Scientist: The target is a HEPN domain-containing protein from Psychrobacter, possibly just one domain of it.

Its sequence is: MPVSIDDIYEQKTQIEANSFKPKEAYNRLLISRGYYASFSYACEIVNNKKHGINLIKKDKYRSYGSHECYYESLMQCNDDRLTEVGTKLKKYHSLRKKADYKLKKHVTDADLDLANQYLEECKELMDVFVNGKSNPSLTLNTSTITTA

The starting design is a 64-residue minibinder: MELFQRALEFIELYSETGMSRETLRKIVREYMDYLVEQGLYFIDDEEFEEYMEGIEEVIEEEEQ

Co-folded model of the target and the binder:
Amino acid sequence: MPVSIDDIYEQKTQIEANSFKPKEAYNRLLISRGYYASFSYACEIVNNKKHGINLIKKDKYRSYGSHECYYESLMQCNDDRLTEVGTKLKKYHSLRKKADYKLKKHVTDADLDLANQYLEECKELMDVFVNGKSNPSLTLNTSTITTA
Amino acid sequence: MELFQRALEFIELYSETGMSRETLRKIVREYMDYLVEQGLYFIDDEEFEEYMEGIEEVIEEEEQ
């Protein structure tokens, strides 16, 4: 069953509405799901051939994981909004790896605040790109799942 | 379904059952494959290895 991008953003909102303890586990989950929502949106943009974005497939440079192929492709494209998304996703990916994989590190409220900032900024930029619009009422209102 | 909490559960299961590291790795792989199959995460081989590294780091500390 394909999970829609909107479903993933909604999942994060539902987790926010149902906080739990310990706070660090809650922070980790929010960072993880917010990243996946943002990454999934970016993948849809890159994979849509109408946008003409060349997906990096550098097998000879095994320093690129599957996630890196996508946000590195964004950073190299000819749209400043998308290059900014790529830059932010790279930083968000590092936070998400900390949240998911670094069991002995402390994931703080500041980490969550930073992750939420990346999520909001990436979504705004991607929405503007996809809709081809400068109408702030569609991206600035609380009607989006990331501003609820 | 939370990766962090489940990793803690894997570590506990390993300690309690005396399973081999190979068996633990297989069980963790099956779990991560399940998450990908459900569309909940995008996890490649590199990310699987990072997850295992985190788990094994804790196990090695407890065994030392």

Where does it sit?

Colleague: On a mostly helical site, where the target presents aromatic Y36, F39 and Y101, greasy L103, and basic R33, R96, K97 and K104. The binder meets it with helices 1 and 3 and the loop preceding helix 3. All structures and outcomes here are predictions and may not match real binding.

Scientist: Each variant is compared with its parent, the best design so far. What does F42->W + I43->W + E47->Q do?

Colleague: Computed binding goes down. Binder W42 keeps the phenylalanine's packing but loses its backbone hydrogen bond to target H67, while position 43 makes no lasting contact either way. Binder Q47 hydrogen-bonds to target H67 and R96, but lacks the glutamate's salt bridge to R96 and hydrogen bonds to H93 and Y101. No single replacement can be blamed.

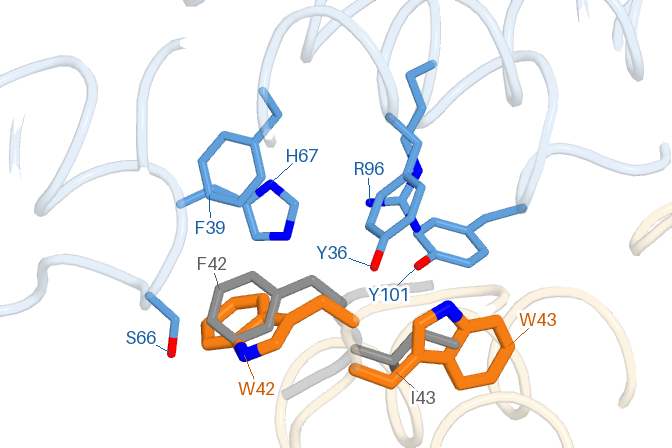
F42->W + I43->W near target Y36, F39 and H67, with old side chains gray, new ones orange and target residues blue. Only one of the repeated predictions is pictured each time, with dashes for its possible hydrogen bonds; the text counts only contacts that most of the models share.

Scientist: What about M32->Q + G39->I + E50->N?

Colleague: It scores far below the parent and has no reliable placement. In the parent, M32 has no steady target contact, G39 makes a backbone hydrogen bond to target Y36, and E50 pairs with target K97 and rests against Y101. Stiffening the loop or removing the charge could each matter.

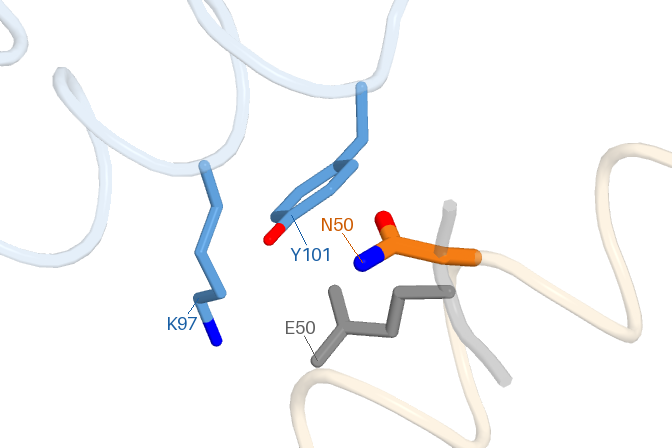
E50->N beside target K97 and Y101.

Scientist: And E47->W alone?

Colleague: Predicted binding is reduced. Tryptophan still packs against and hydrogen-bonds to target Y101, but the links to target H67, H93 and R96 disappear, and binder F42 stops packing against that H67. This suggests that bulk is a poor substitute for an acid here.

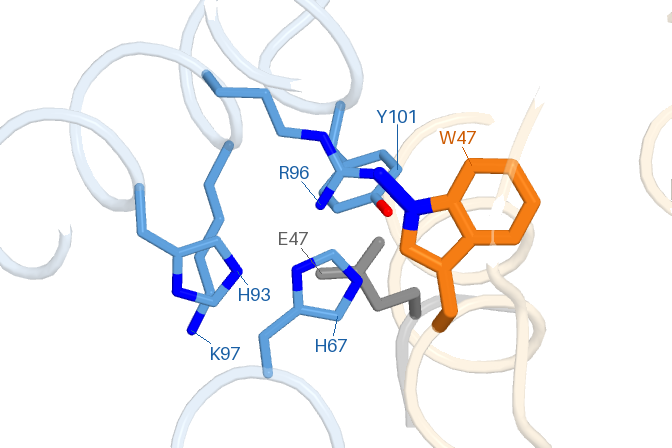
E47->W among target H67, H93, R96 and Y101.

Scientist: How does I55->Y fare?

Colleague: It is predicted to be very damaging. Binder I55, in helix 3, only grazes target L103, and the variant cannot be placed with confidence. So slight a contact doesn't explain the drop, though the larger ring might disturb the binder's own packing.

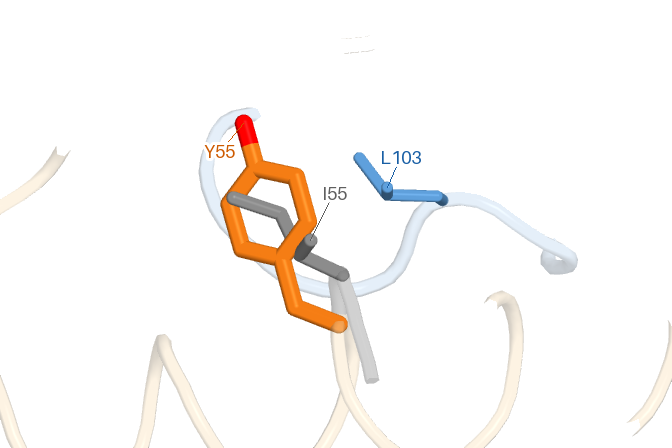
I55->Y near target L103, overlaid on the parent's pose.

Scientist: What happens with F42->Y + Y51->F + G54->D?

Colleague: It comes out behind in the prediction. Binder Y42 trades packing against target S66 and H67 for S40, while F51 stays against target Y101. Binder D54, where glycine made little contact, gains packing, a salt bridge to target K102 and a hydrogen bond to the target's L103 backbone. However, binder E2 leaves target L29, and binder E50 leaves target Y101. New contacts evidently need not add up to a better design.

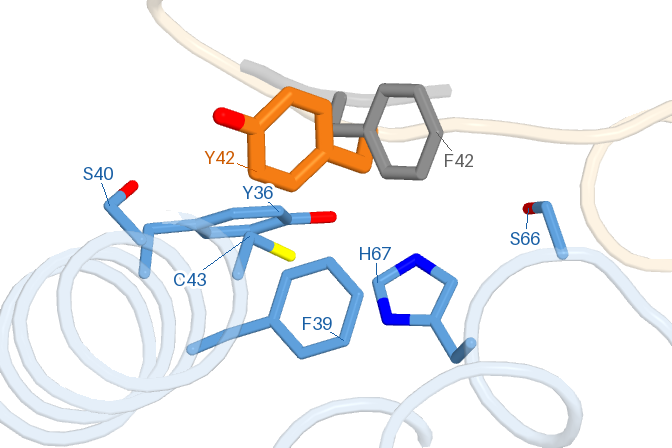
F42->Y with target Y36, F39, S40, S66 and H67.

Scientist: And L3->V + E61->W?

Colleague: Predicted binding is about unchanged, so the parent stays. Valine lies against target D100 as leucine does. Binder W61 merely brushes target K104, where glutamate forms a salt bridge, so that bridge looks dispensable.

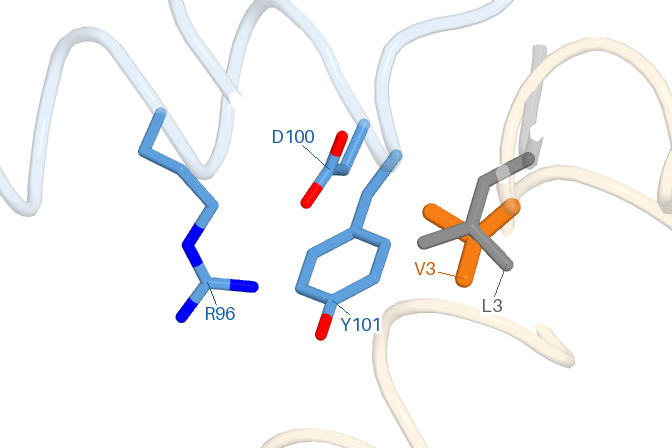
L3->V near target R96, D100 and Y101.

Scientist: What of Y41->F + E46->Q + E47->K?

Colleague: Computed binding goes down sharply, leaving no trustworthy pose. Phenylalanine lacks the hydroxyl of binder Y41, which hydrogen-bonds to target S32, and Q46 removes a negative charge near target E68. Binder K47 puts a positive charge where the parent pairs with target R96. Repulsion there is plausible, but this variant doesn't isolate it.

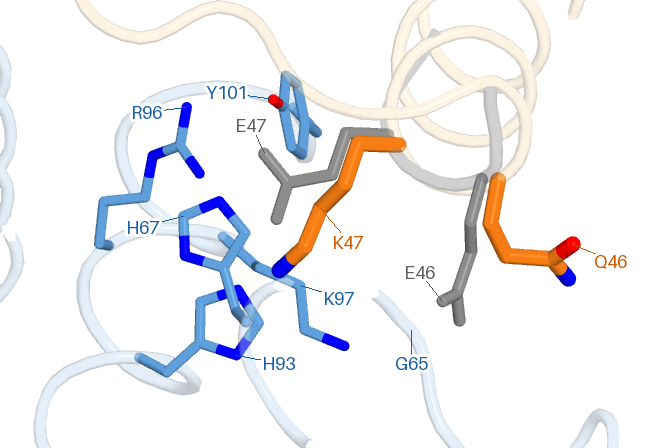
E47->K + E46->Q near target H93, R96 and K97, overlaid on the parent's pose.

Scientist: How about E47->Y + G54->M?

Colleague: It scores far below the parent, and its position on the target is uncertain. Tyrosine removes the acid facing target R96, while methionine adds bulk where glycine sits close to target Y101 and L103. Either could be responsible.

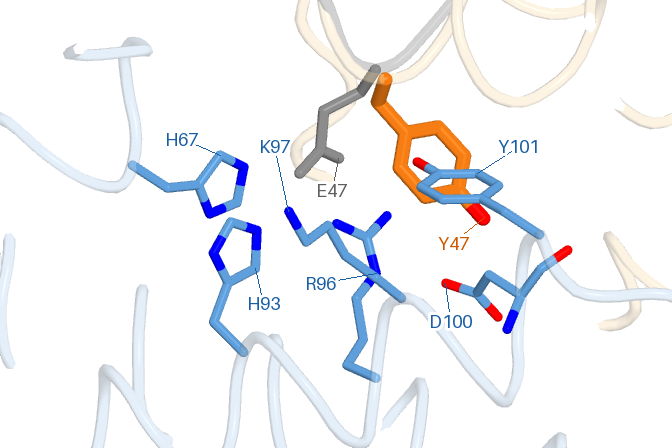
E47->Y near target H67, R96 and Y101, overlaid on the parent's pose.

Scientist: And F42->M + E47->D?

Colleague: Predicted binding is improved, and this becomes the parent. Binder M42 keeps packing against target F39 and H67, though not Y36 and S66, and makes backbone hydrogen bonds to Y36 and H67. Binder D47 gives up target H67 and H93 but retains the R96 salt bridge and the Y101 contacts. Keeping a hydrophobe and an acid seems to suit the site, although neither replacement can take sole credit.

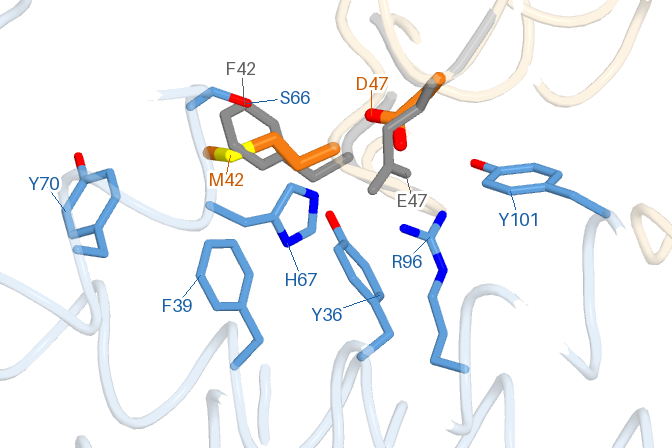
F42->M + E47->D with target Y36, F39, H67, R96 and Y101.

Scientist: What does M42->Q + D47->A do?

Colleague: It falls far behind in the prediction, with no dependable pose. Glutamine brings a polar amide to the spot against target F39 and H67, and alanine has no side-chain group to bond with target R96 or Y101. Two anchors may be weakened at once.

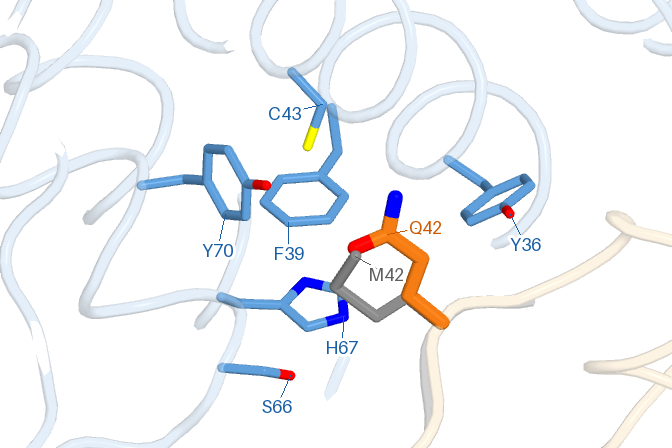
M42->Q near target Y36, F39 and H67.

Scientist: And I11->T?

Colleague: It is predicted to be tolerated, without a gain, and isn't kept. Binder I11, in helix 1, only skims target L103, and threonine makes no steady contact. There is apparently little to lose.

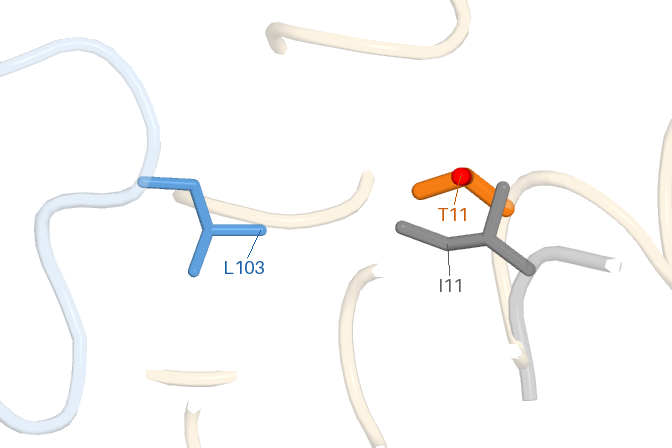
I11->T near target L103.

Scientist: How does Y41->D fare?

Colleague: Computed binding goes up, giving a new parent. The loop tyrosine's hydrogen bonds to target S32 and Y36 give way to salt bridges from aspartate to target R33 and R96. Placing an acid between these arginines seems to outweigh two costs: the like charge of target D100 is nearby, and binder D47 loses its own bridge to target R96.

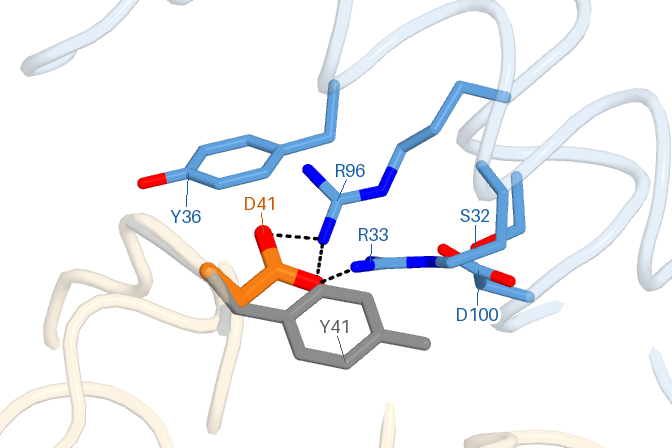
Y41->D among target S32, R33, Y36, R96 and D100.

Scientist: What about E57->Q?

Colleague: It scores level with the parent, which stays. Both side chains lie against target K104, so the charge at binder position 57 appears unnecessary.

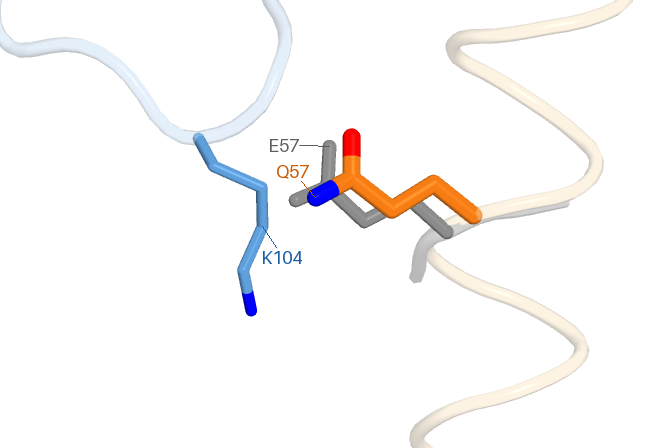
E57->Q beside target K104.

Scientist: And E2->D + D41->Y?

Colleague: Predicted binding is reduced. Binder position 2 touches target L29 either way. Tyrosine offers a hydrogen bond to target R33 in place of the aspartate's salt bridges, and the design slips even though binder D47 regains its bridge to target R96. That fits a preference for aspartate at binder position 41.

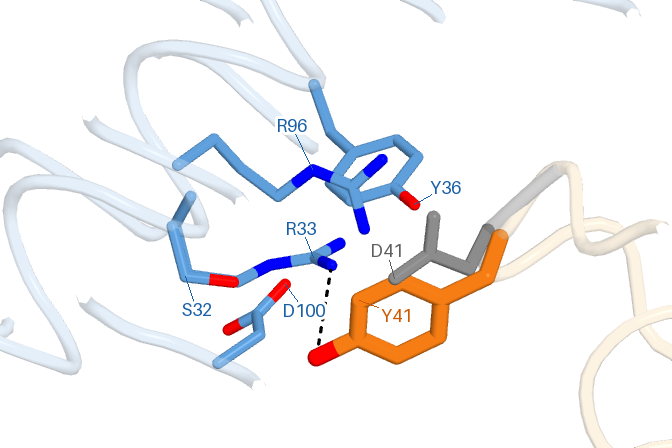
D41->Y with target R33, Y36 and R96.

Scientist: What happens with E2->D + L3->I + M42->F?

Colleague: It comes out ahead in the prediction, and all three carry forward. Binder D2 stays on target L29, and binder I3 reaches target Y101 as well as D100. In this parent, M42 packs against target F39, S66 and H67; phenylalanine adds target Y36 and keeps the backbone hydrogen bond to H67. Binder D41 also settles against target Y36, and binder D47 gains a hydrogen bond to target H67. The ring may fill this aromatic patch better, but the replacements aren't separated.

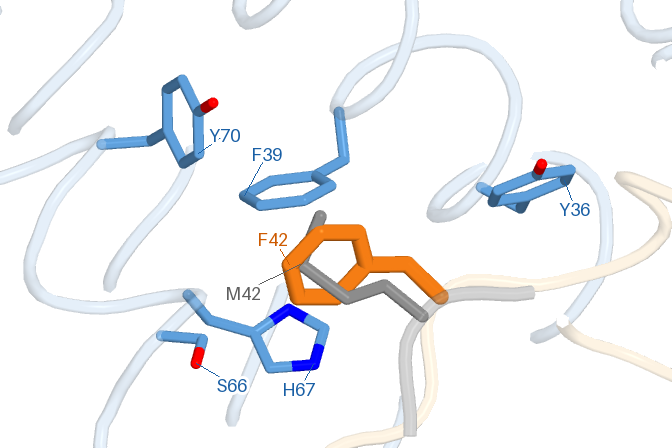
M42->F among target Y36, F39, S66 and H67.

Scientist: How about E50->R + E57->L?

Colleague: Predicted binding is essentially unchanged, so neither is kept. Binder R50 keeps packing against target K97 and Y101, but loses the salt bridges to K97 and K102 and brings like charges together. Binder L57 loses the bridge to target K104 and hardly reaches it. These lysine pairings seem to contribute little.

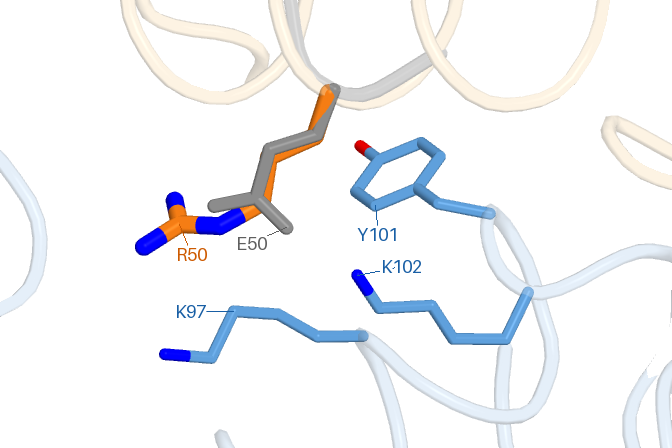
E50->R near target K97, Y101 and K102.

Scientist: And G39->E + F42->N?

Colleague: It is predicted to be severely damaging, and no convincing pose emerges. Small, polar asparagine is unlikely to reproduce the phenylalanine's packing. Replacing glycine may also distort the loop where its backbone bonds to target Y36. The two effects can't be told apart.

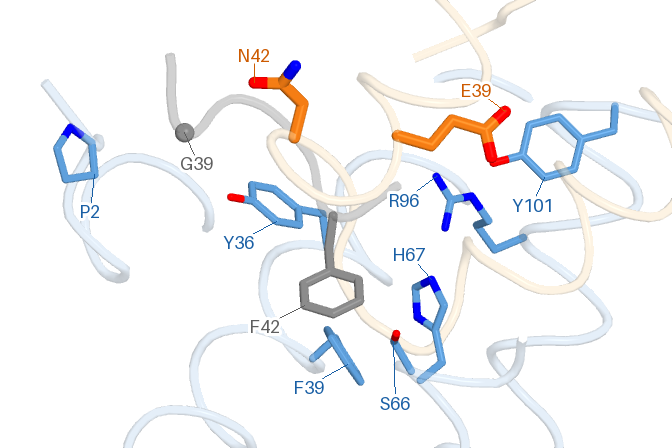
F42->N + G39->E near target Y36, F39 and H67, overlaid on the parent's pose.

Scientist: Which design is best overall?

Colleague: The one carrying E2->D + L3->I + Y41->D + E47->D, with phenylalanine back at position 42. It scores far above the start, and its predicted interface is confident.

Its sequence is: MDIFQRALEFIELYSETGMSRETLRKIVREYMDYLVEQGLDFIDDEDFEEYMEGIEEVIEEEEQ

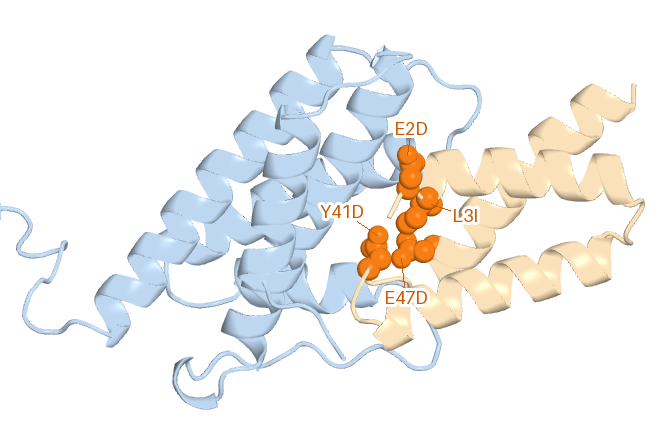
The final complex, with the target pale blue, the binder pale orange and side chains that differ from the start as orange spheres.

Scientist: So what does this target want from a binder?

Colleague: The predictions favor an interface built around binder positions 41, 42 and 47. Position 41 does better with aspartate facing target R33 and R96, the only gain traced to a single replacement. Position 42 suits phenylalanine or methionine against target F39 and H67, and variants with larger or more polar residues there fall behind, though always alongside other replacements. Position 47 suits an acid near target R96 and Y101, since every variant without one scores lower.

Around these, binder I3, F4, A7, Y51 and V58 supply packing against target Y101 or L103, while the charges at binder positions 50, 57 and 61 look negotiable. The predictions argue against tyrosine at binder position 55 and, less certainly, against replacing the binder's glycines at 39 and 54.